Designing a minibinder against a Roseburia DUF4313 protein

A phenylalanine in a loop marks one side of this site on the DUF4313 domain-containing protein from Roseburia. Nearby lie strands rich in acidic residues and a loop with adjacent asparagines.

The target sequence: MNEEIKVIKDDRGVEYKCLTYTSHFTGETDVAFDIQQYMNNGNMYIGLGCNEEGYLEPFADLTVNLGDTTPNYCAYVDTNNLPDAETFIADNELGTFTGFVKRSGYCEYPLYMFNPDKLRELCPDGLAMYEKNKGIVSENKQKNETR

The starting binder, 94 residues long: NREYEAFQAIAMREAIALSDAAVEQLLRRGGTAEGRREVLGEYERAVEEHYASFRRRTEASSLSPELVERLMRAARRQVAVYMQKVVLVAEELA

The two are predicted to dock like this:
């Protein structure tokens, strides 16, 4: 029926949709999305979790926080620690490179605009909290509720 | 469990810090084969000390032995993920 859908459970039994992260170094890993915010500036955090004997465990941070406030749904991608991250984003249509990079130390980090619809599919509660904390209001919702 | 989740975050943060330090040393000393070998040896020792220290800290907590072993597997996974850049930088310098 839908046995092909991959999910990871956390220690409460909550199921998360997974995508396959393909790494040149570590091989294929099914990862779930953890969307939150960095505490110091509210920038979007995207973490990847993996299945460890039926439970969700951290795999890697997809994003990096470089101090600058980023536009909504944008985040610097940690291509320094995850050399396959841009391929992963492109293959799954998770977002688009903005053309901006930021140098930090010996590295350059690309700024991506992430697709809200994809993020909502993968981590609905995390994205909803991010949007609430940022004060993001849907344009369609406002128009539909015009008095 | 908040204590378990705190240790998960520590495992990732410390794995990243170890790899960052190793790359910094490779950029300074890795222009020769001897320098690269020395830095990689230092990194391997730091990783082993990290595992020993992390085990001691988690065993000193209220967490069960089963959860301690899960955290140790997580720590090893985090080192493996963040070791990628150390290997790639060393190969690029060679």
């Amino acid at each position: 029926m839908n046995e092909e859908i991959k999910v990871i459970k956390d220690d409460r039994g909550v199921e998360y949709k997974c995508l396959t992260y393909t790494s040149h170094f570590t091989g294929e890993t099914d990862v779930a999305f953890d969307i939150q915010q960095y505490m110091n500036n509210g920038n979007m955090y995207i973490g990847l979790g993996c299945n460890e004997e039926g439970y969700l465990e951290p795999f890697a941070d997809l994003t990096v926080n470089l101090g600058d406030t980023t536009p909504n749904y944008c985040a610097y991608v940690d291509t320094n620690n995850l050399p396959d991250a841009e391929t992963f984003i492109a293959d799954n249509e998770l977002g688009t490179f903005t053309g901006f990079v930021k140098r930090s130390g010996y590295c350059e980090y690309p700024l991506y605009m992430f697709n809200p619809d994809k993020l909502r599919e993968l981590c609905p509660d995390g994205l909803a909290m991010y949007e609430k904390n940022k004060g993001i209001v849907s344009e369609n919702k406002q128009k539909n509720e015009t008095r | 469990n908040r204590e378990y989740e705190a240790f998960q975050a520590i495992a990732m943060r410390e794995a990243i810090a170890l790899s960052d330090a190793a790359v910094e040393q490779l950029l300074r000393r890795g222009g020769t084969a001897e320098g690269r070998r020395e830095v990689l040896g230092e990194y391997e020792r730091a990783v082993e000390e990290h595992y020993a220290s992390f085990r001691r800290r988690t065993e000193a907590s209220s967490l069960s032995p089963e959860l301690v072993e899960r955290l140790m597997r997580a720590a090893r996974r985090q080192v493996a993920v963040y070791m990628q850049k150390v290997v790639l930088v060393a190969e690029e310098l060679a």

All structures and outcomes here are computed, and none has been tested experimentally. The binder meets the target with helices 1 and 3. Each design is compared with the baseline, the best design so far.

What do Arg13Gly and Ala74Val do to the starting binder? The design ranks higher and becomes the baseline. On helix 3, Ala74 only grazes the target's Glu57, whereas the larger valine rests against Glu57 and Pro58. Position 13, on helix 1, has no lasting contact either way. A closer fit at 74 is a plausible reason, though the edits are not tested separately.

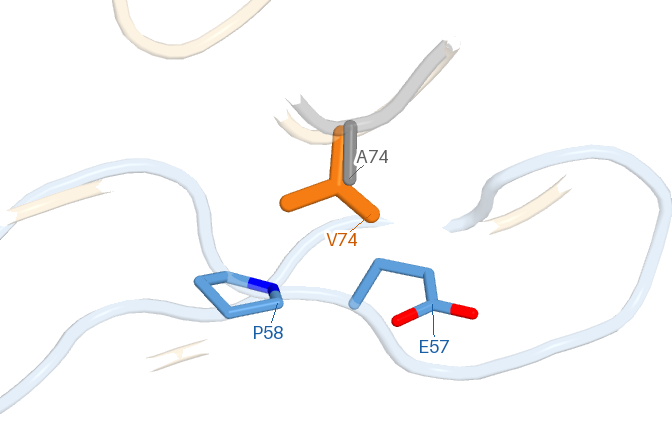
Ala74Val beside the target's Glu57 and Pro58, with the old side chain gray, the new one orange and target residues blue. Throughout, dashed lines are the polar contacts of just the one model drawn; a bond that most other predictions lack is treated as absent in the text.

How about Met12Lys, Val74Met and Ala80Leu? Predicted binding is reduced. Lys12 trades methionine's contact with the target's Ala60 and Asp61 for a salt bridge to Asp61 and a hydrogen bond to Tyr45. Met74 keeps valine's partners, and Leu80 finds none. The binder's Lys85 and Val87 lose their respective links to the target's Asn81 and Phe25, which may outweigh the gains.

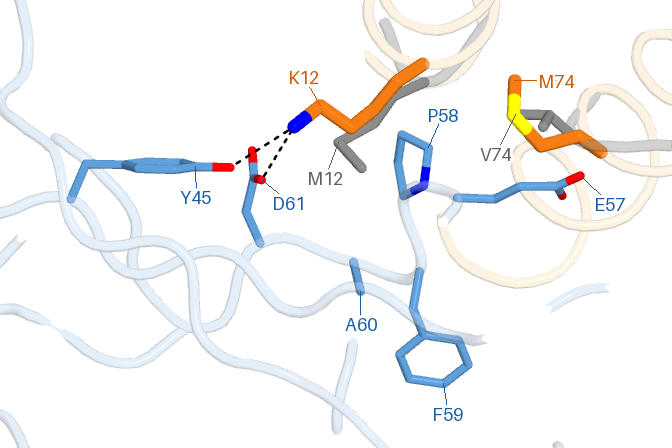
Met12Lys and Val74Met with the target's Tyr45 and Glu57 through Asp61.

What follows from Gln84Asp and Lys85Arg on helix 3? Predicted binding is essentially unchanged, so the baseline stays. Like glutamine, the aspartate hydrogen-bonds to the target's Ser23 and touches Phe25 and Pro83, but it brings a negative charge near the target's own Asp84. Arg85 moves its hydrogen bond from the target's Asn81 to Asn80.

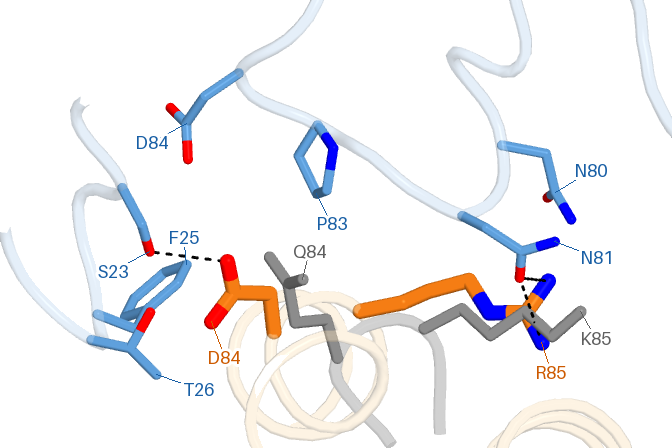
Gln84Asp and Lys85Arg near the target's Ser23, Phe25, Asn80, Asn81, Pro83 and Asp84.

Where do Ala9Gln, Lys85Arg and Val87Leu lead? This design ranks lower. Arg85 lies against the target's Asn80 and Asn81 without lysine's hydrogen bond, a possible cost. Leu87 meets the target's Phe25 as valine does, and position 9 stays clear of the target.

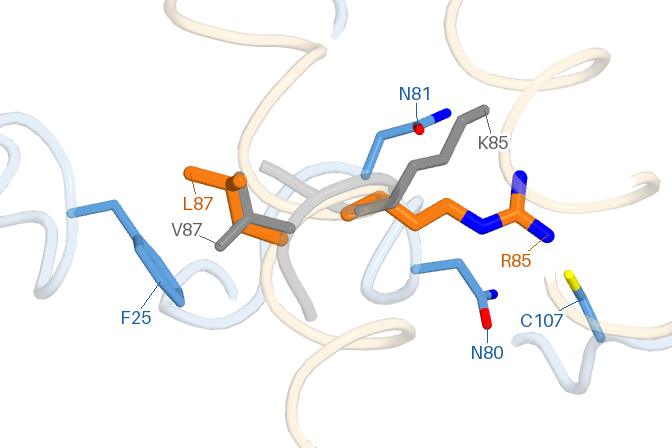
Lys85Arg and Val87Leu with the target's Phe25, Asn80, Asn81 and Cys107.

And Lys85Arg with Val87Leu alone? The design ranks far lower than the baseline. Again the hydrogen bond to the target's Asn81 disappears while the Phe25 contact remains. Gln9 seems to have softened the previous loss, although it has no steady contact to explain that.

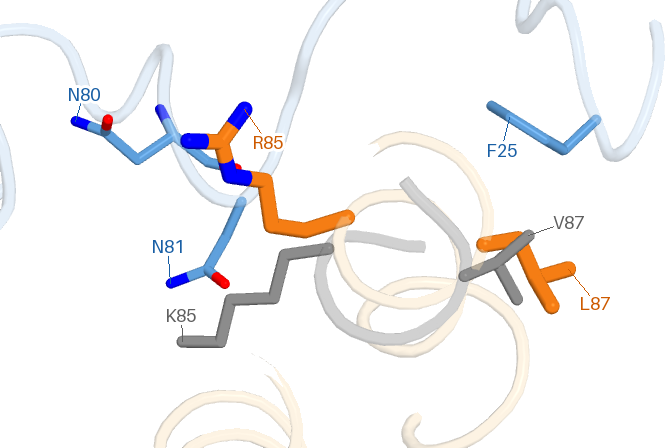
Lys85Arg and Val87Leu beside the target's Phe25, Asn80 and Asn81.

What happens with Tyr4Phe, Gln78Glu and Lys85Ile? Predicted binding is greatly reduced, and the binder cannot be placed reliably. In the baseline, Tyr4 hydrogen-bonds to the target's Glu57, Gln78 to the backbone of Pro58 and Phe59, and Lys85 to Asn81. Each edit removes a side-chain hydrogen-bond donor, and glutamate adds negative charge near acidic strands, so any of them could contribute.

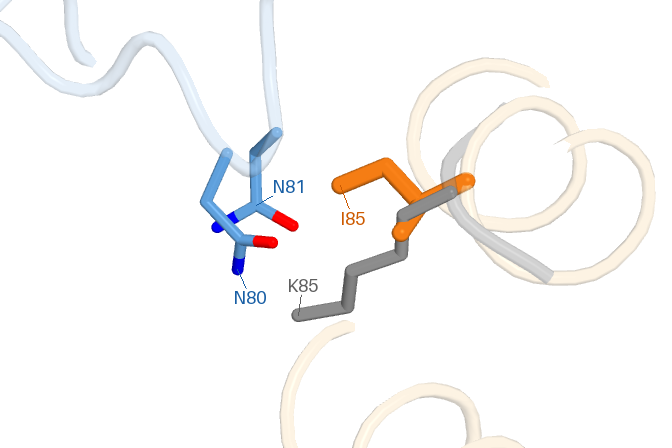
Lys85Ile, laid onto the baseline's pose, near the target's Asn80 and Asn81.

How does the binder fare with Met12Gln, Gln84Asp and Val87Leu? Predicted binding is improved, and all three edits enter the baseline. Gln12 replaces methionine's nonpolar contact with a hydrogen bond to the target's Asp61, a natural partner for an amide. Asp84 and Leu87 keep their predecessors' partners. The binder's Glu66 and Arg77 gain hydrogen bonds to the target's Tyr55 and Thr29, while Tyr82 lets go of Ala60 and Asp61. No edit can claim sole credit, but leucine at 87 is evidently acceptable in this combination.

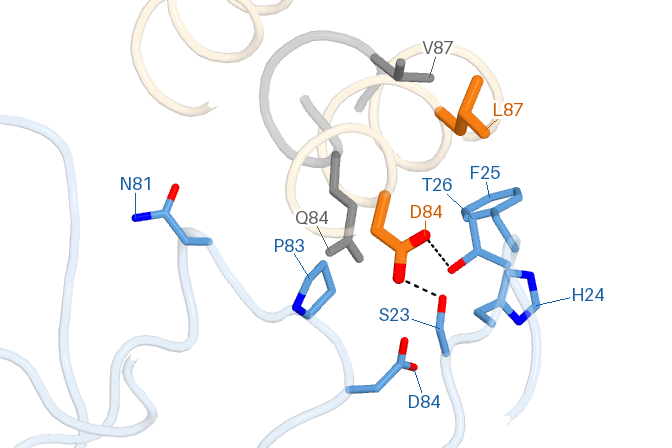
Gln84Asp and Val87Leu with the target's Ser23 through Thr26, Asn81, Pro83 and Asp84.

Do Asp20His and Asp84Thr make a difference? The design ranks about level, and neither edit is kept. His20, on helix 1, hydrogen-bonds to the target's Asn81, while the binder's Lys85 switches to Asn80. Thr84 keeps the bond to the target's Ser23 and removes the like-charge pairing, but gives up contact with Phe25 and Pro83. Gains and losses may cancel.

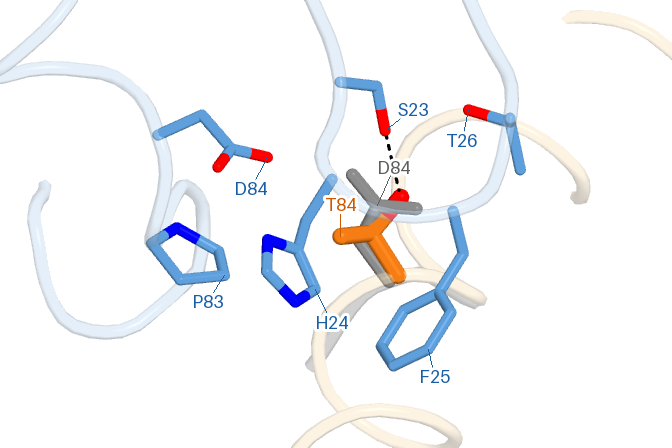
Asp84Thr near the target's Ser23 through Thr26, Pro83 and Asp84.

What comes of Val81Leu, Leu87Ala and Glu91Ile along helix 3? Predicted binding is sharply reduced. Leu81 reaches the target's Leu82 as well as Phe59, and positions 87 and 91 still touch Phe25, though alanine offers the ring less surface. The binder's Gln12 loses its bond to the target's Asp61. Extra bulk at 81 might shift the binder, but the contacts do not single out a cause.

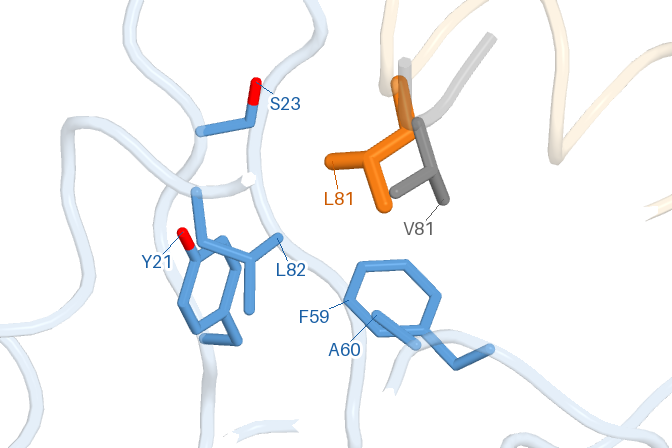
Val81Leu with the target's Tyr21, Ser23, Phe59, Ala60 and Leu82.

What is the effect of Asp20Lys and Arg70Lys? The design ranks much lower. Lys20 makes no steady contact. Lys70 stays against the target's Tyr55 but lacks the salt bridge that arginine forms with Glu57 in this baseline. The binder's Glu66 and Arg77 also lose their bonds to Tyr55 and Thr29. Arginine's longer, broader tip may be what spans Tyr55 and Glu57.

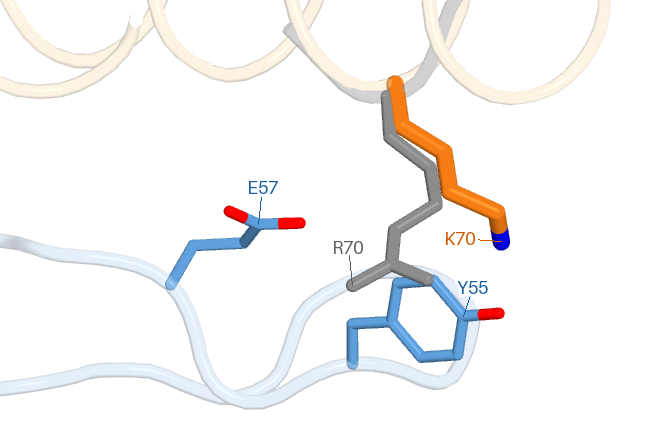
Arg70Lys beside the target's Tyr55 and Glu57.

How do Arg77Ile and Lys85Arg compare with the baseline? Predicted binding is reduced. Isoleucine preserves contact with the target's Cys50, Glu52 and Phe59, but cannot form the salt bridge to Glu52 or the hydrogen bond to Thr29. Arg85 turns from the target's Asn81 to Asn80. Since a similar shift appeared in a design that ranked level, position 77 is the likelier cause.

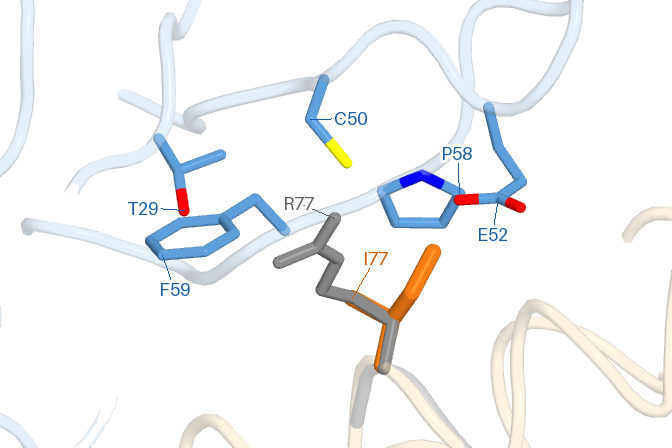
Arg77Ile with the target's Thr29, Cys50, Glu52, Pro58 and Phe59.

What about Gln12Tyr with Arg73Ser? This design ranks far lower. Tyr12 touches the target's Ala60 and hydrogen-bonds to both the side chain and backbone of Asp61. Short, neutral Ser73 gives up the salt bridge to the target's Glu53, and the binder's Arg77 loses Thr29. The missing charge is a reasonable suspect, although tyrosine's bulk cannot be excluded.

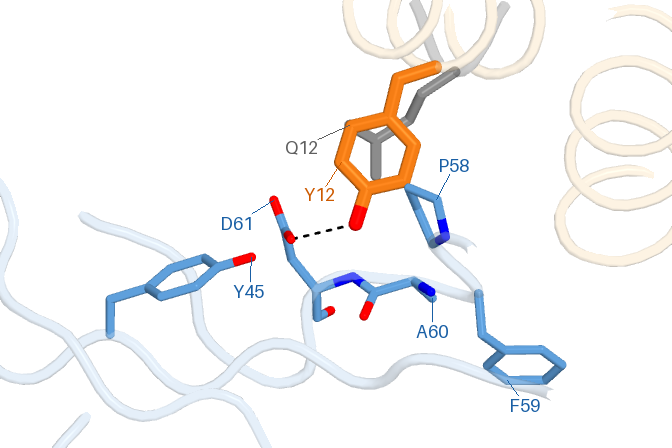
Gln12Tyr near the target's Tyr45 and Pro58 through Asp61.

Where do Arg70Gln and Arg73Lys leave the design? It ranks lower. Lys73 maintains the salt bridge to the target's Glu53. Gln70 hydrogen-bonds to the target's Glu57 and the backbone of Glu52, but has no charge and leaves Tyr55, as does the binder's Glu66. Neutral hydrogen bonds may only partly replace what arginine provides.

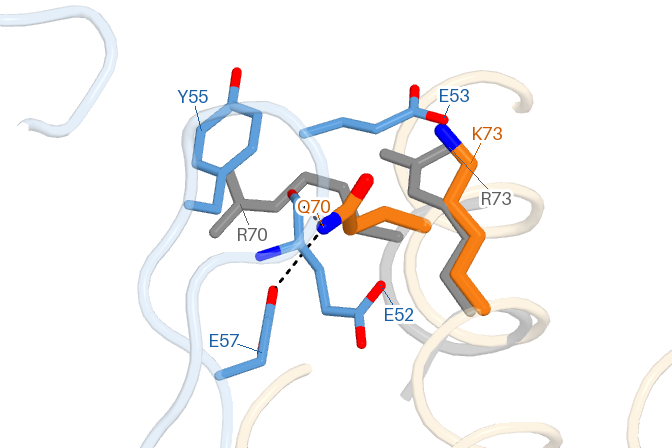
Arg70Gln and Arg73Lys with the target's Glu52, Glu53, Tyr55 and Glu57.

What do Tyr4Arg, Tyr82Phe and Asp84Tyr bring? Predicted binding is greatly reduced, with no dependable placement of the binder. The baseline has Tyr4 bonded to the target's Glu57, Tyr82 against Asn81, and position 84 bonded to Ser23. A large ring at 84 could crowd that loop, and both designs that replace Tyr4 lack a reliable placement, but neither explanation is tested alone.

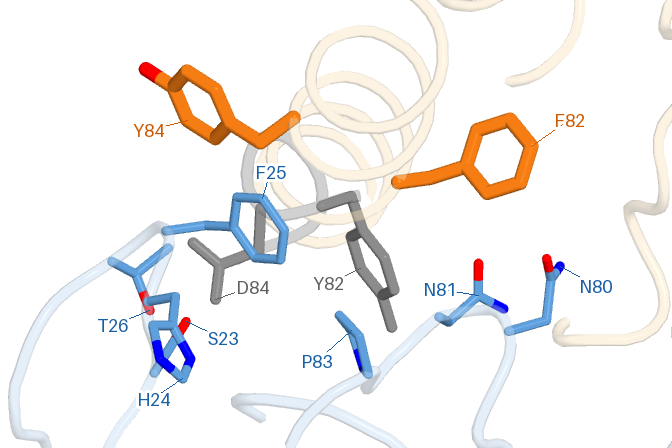
Asp84Tyr and Tyr82Phe near the target's Ser23 through Thr26, Asn80, Asn81 and Pro83.

How does Glu66Val paired with Arg70Lys turn out? The design ranks much lower. Valine cannot make glutamate's hydrogen bond to the target's Tyr55, and Lys70 again misses Glu57. The binder's Arg77 loses its bond to Thr29 too. The repeated pattern suggests that a positive charge at 70 is not enough by itself.

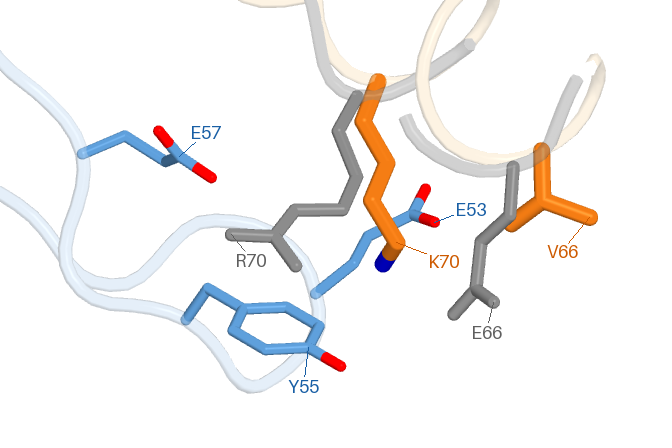
Arg70Lys and Glu66Val with the target's Glu53, Tyr55 and Glu57.

The best design overall carries Met12Gln, Arg13Gly, Ala74Val, Gln84Asp and Val87Leu. It ranks far higher than the start, and its interface is predicted with confidence.

Its sequence: NREYEAFQAIAQGEAIALSDAAVEQLLRRGGTAEGRREVLGEYERAVEEHYASFRRRTEASSLSPELVERLMRVARRQVAVYMDKVLLVAEELA

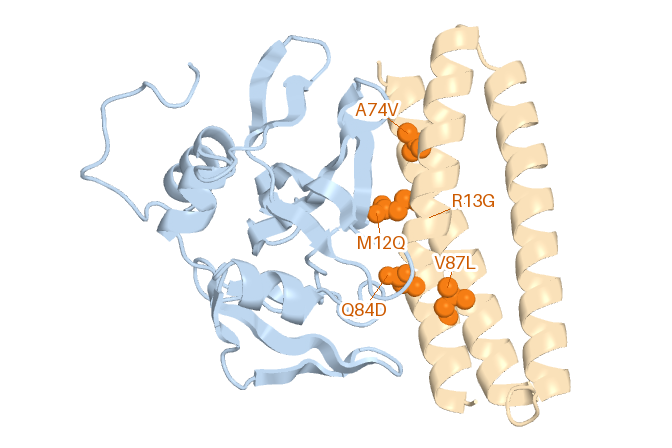
The final complex, with the target pale blue, the binder pale orange and side chains that differ from the start as orange spheres.

So what does this target want? Along its acidic strands, the predictions favor arginines at binder positions 70, 73 and 77, paired with the target's Glu57, Glu53 and Glu52. They favor hydrogen bonds from the binder's Tyr4 and Gln8 to Glu57, Gln12 to Asp61, Glu66 to Tyr55, and Gln78 to the strand backbone. Compact valines at 74 and 81 suit the surface around the target's Glu57 and Phe59.

At the loops, the predictions favor leucines at binder positions 87 and 88 against the target's Phe25, a modest polar side chain at 84 for Ser23, and Tyr82 and Lys85 beside Asn81. They argue against replacing the arginines, even with lysine at 70, stripping hydrogen-bond donors, or adding bulk at 81 and 84. Because edits come in groups, each preference for a single position remains an inference.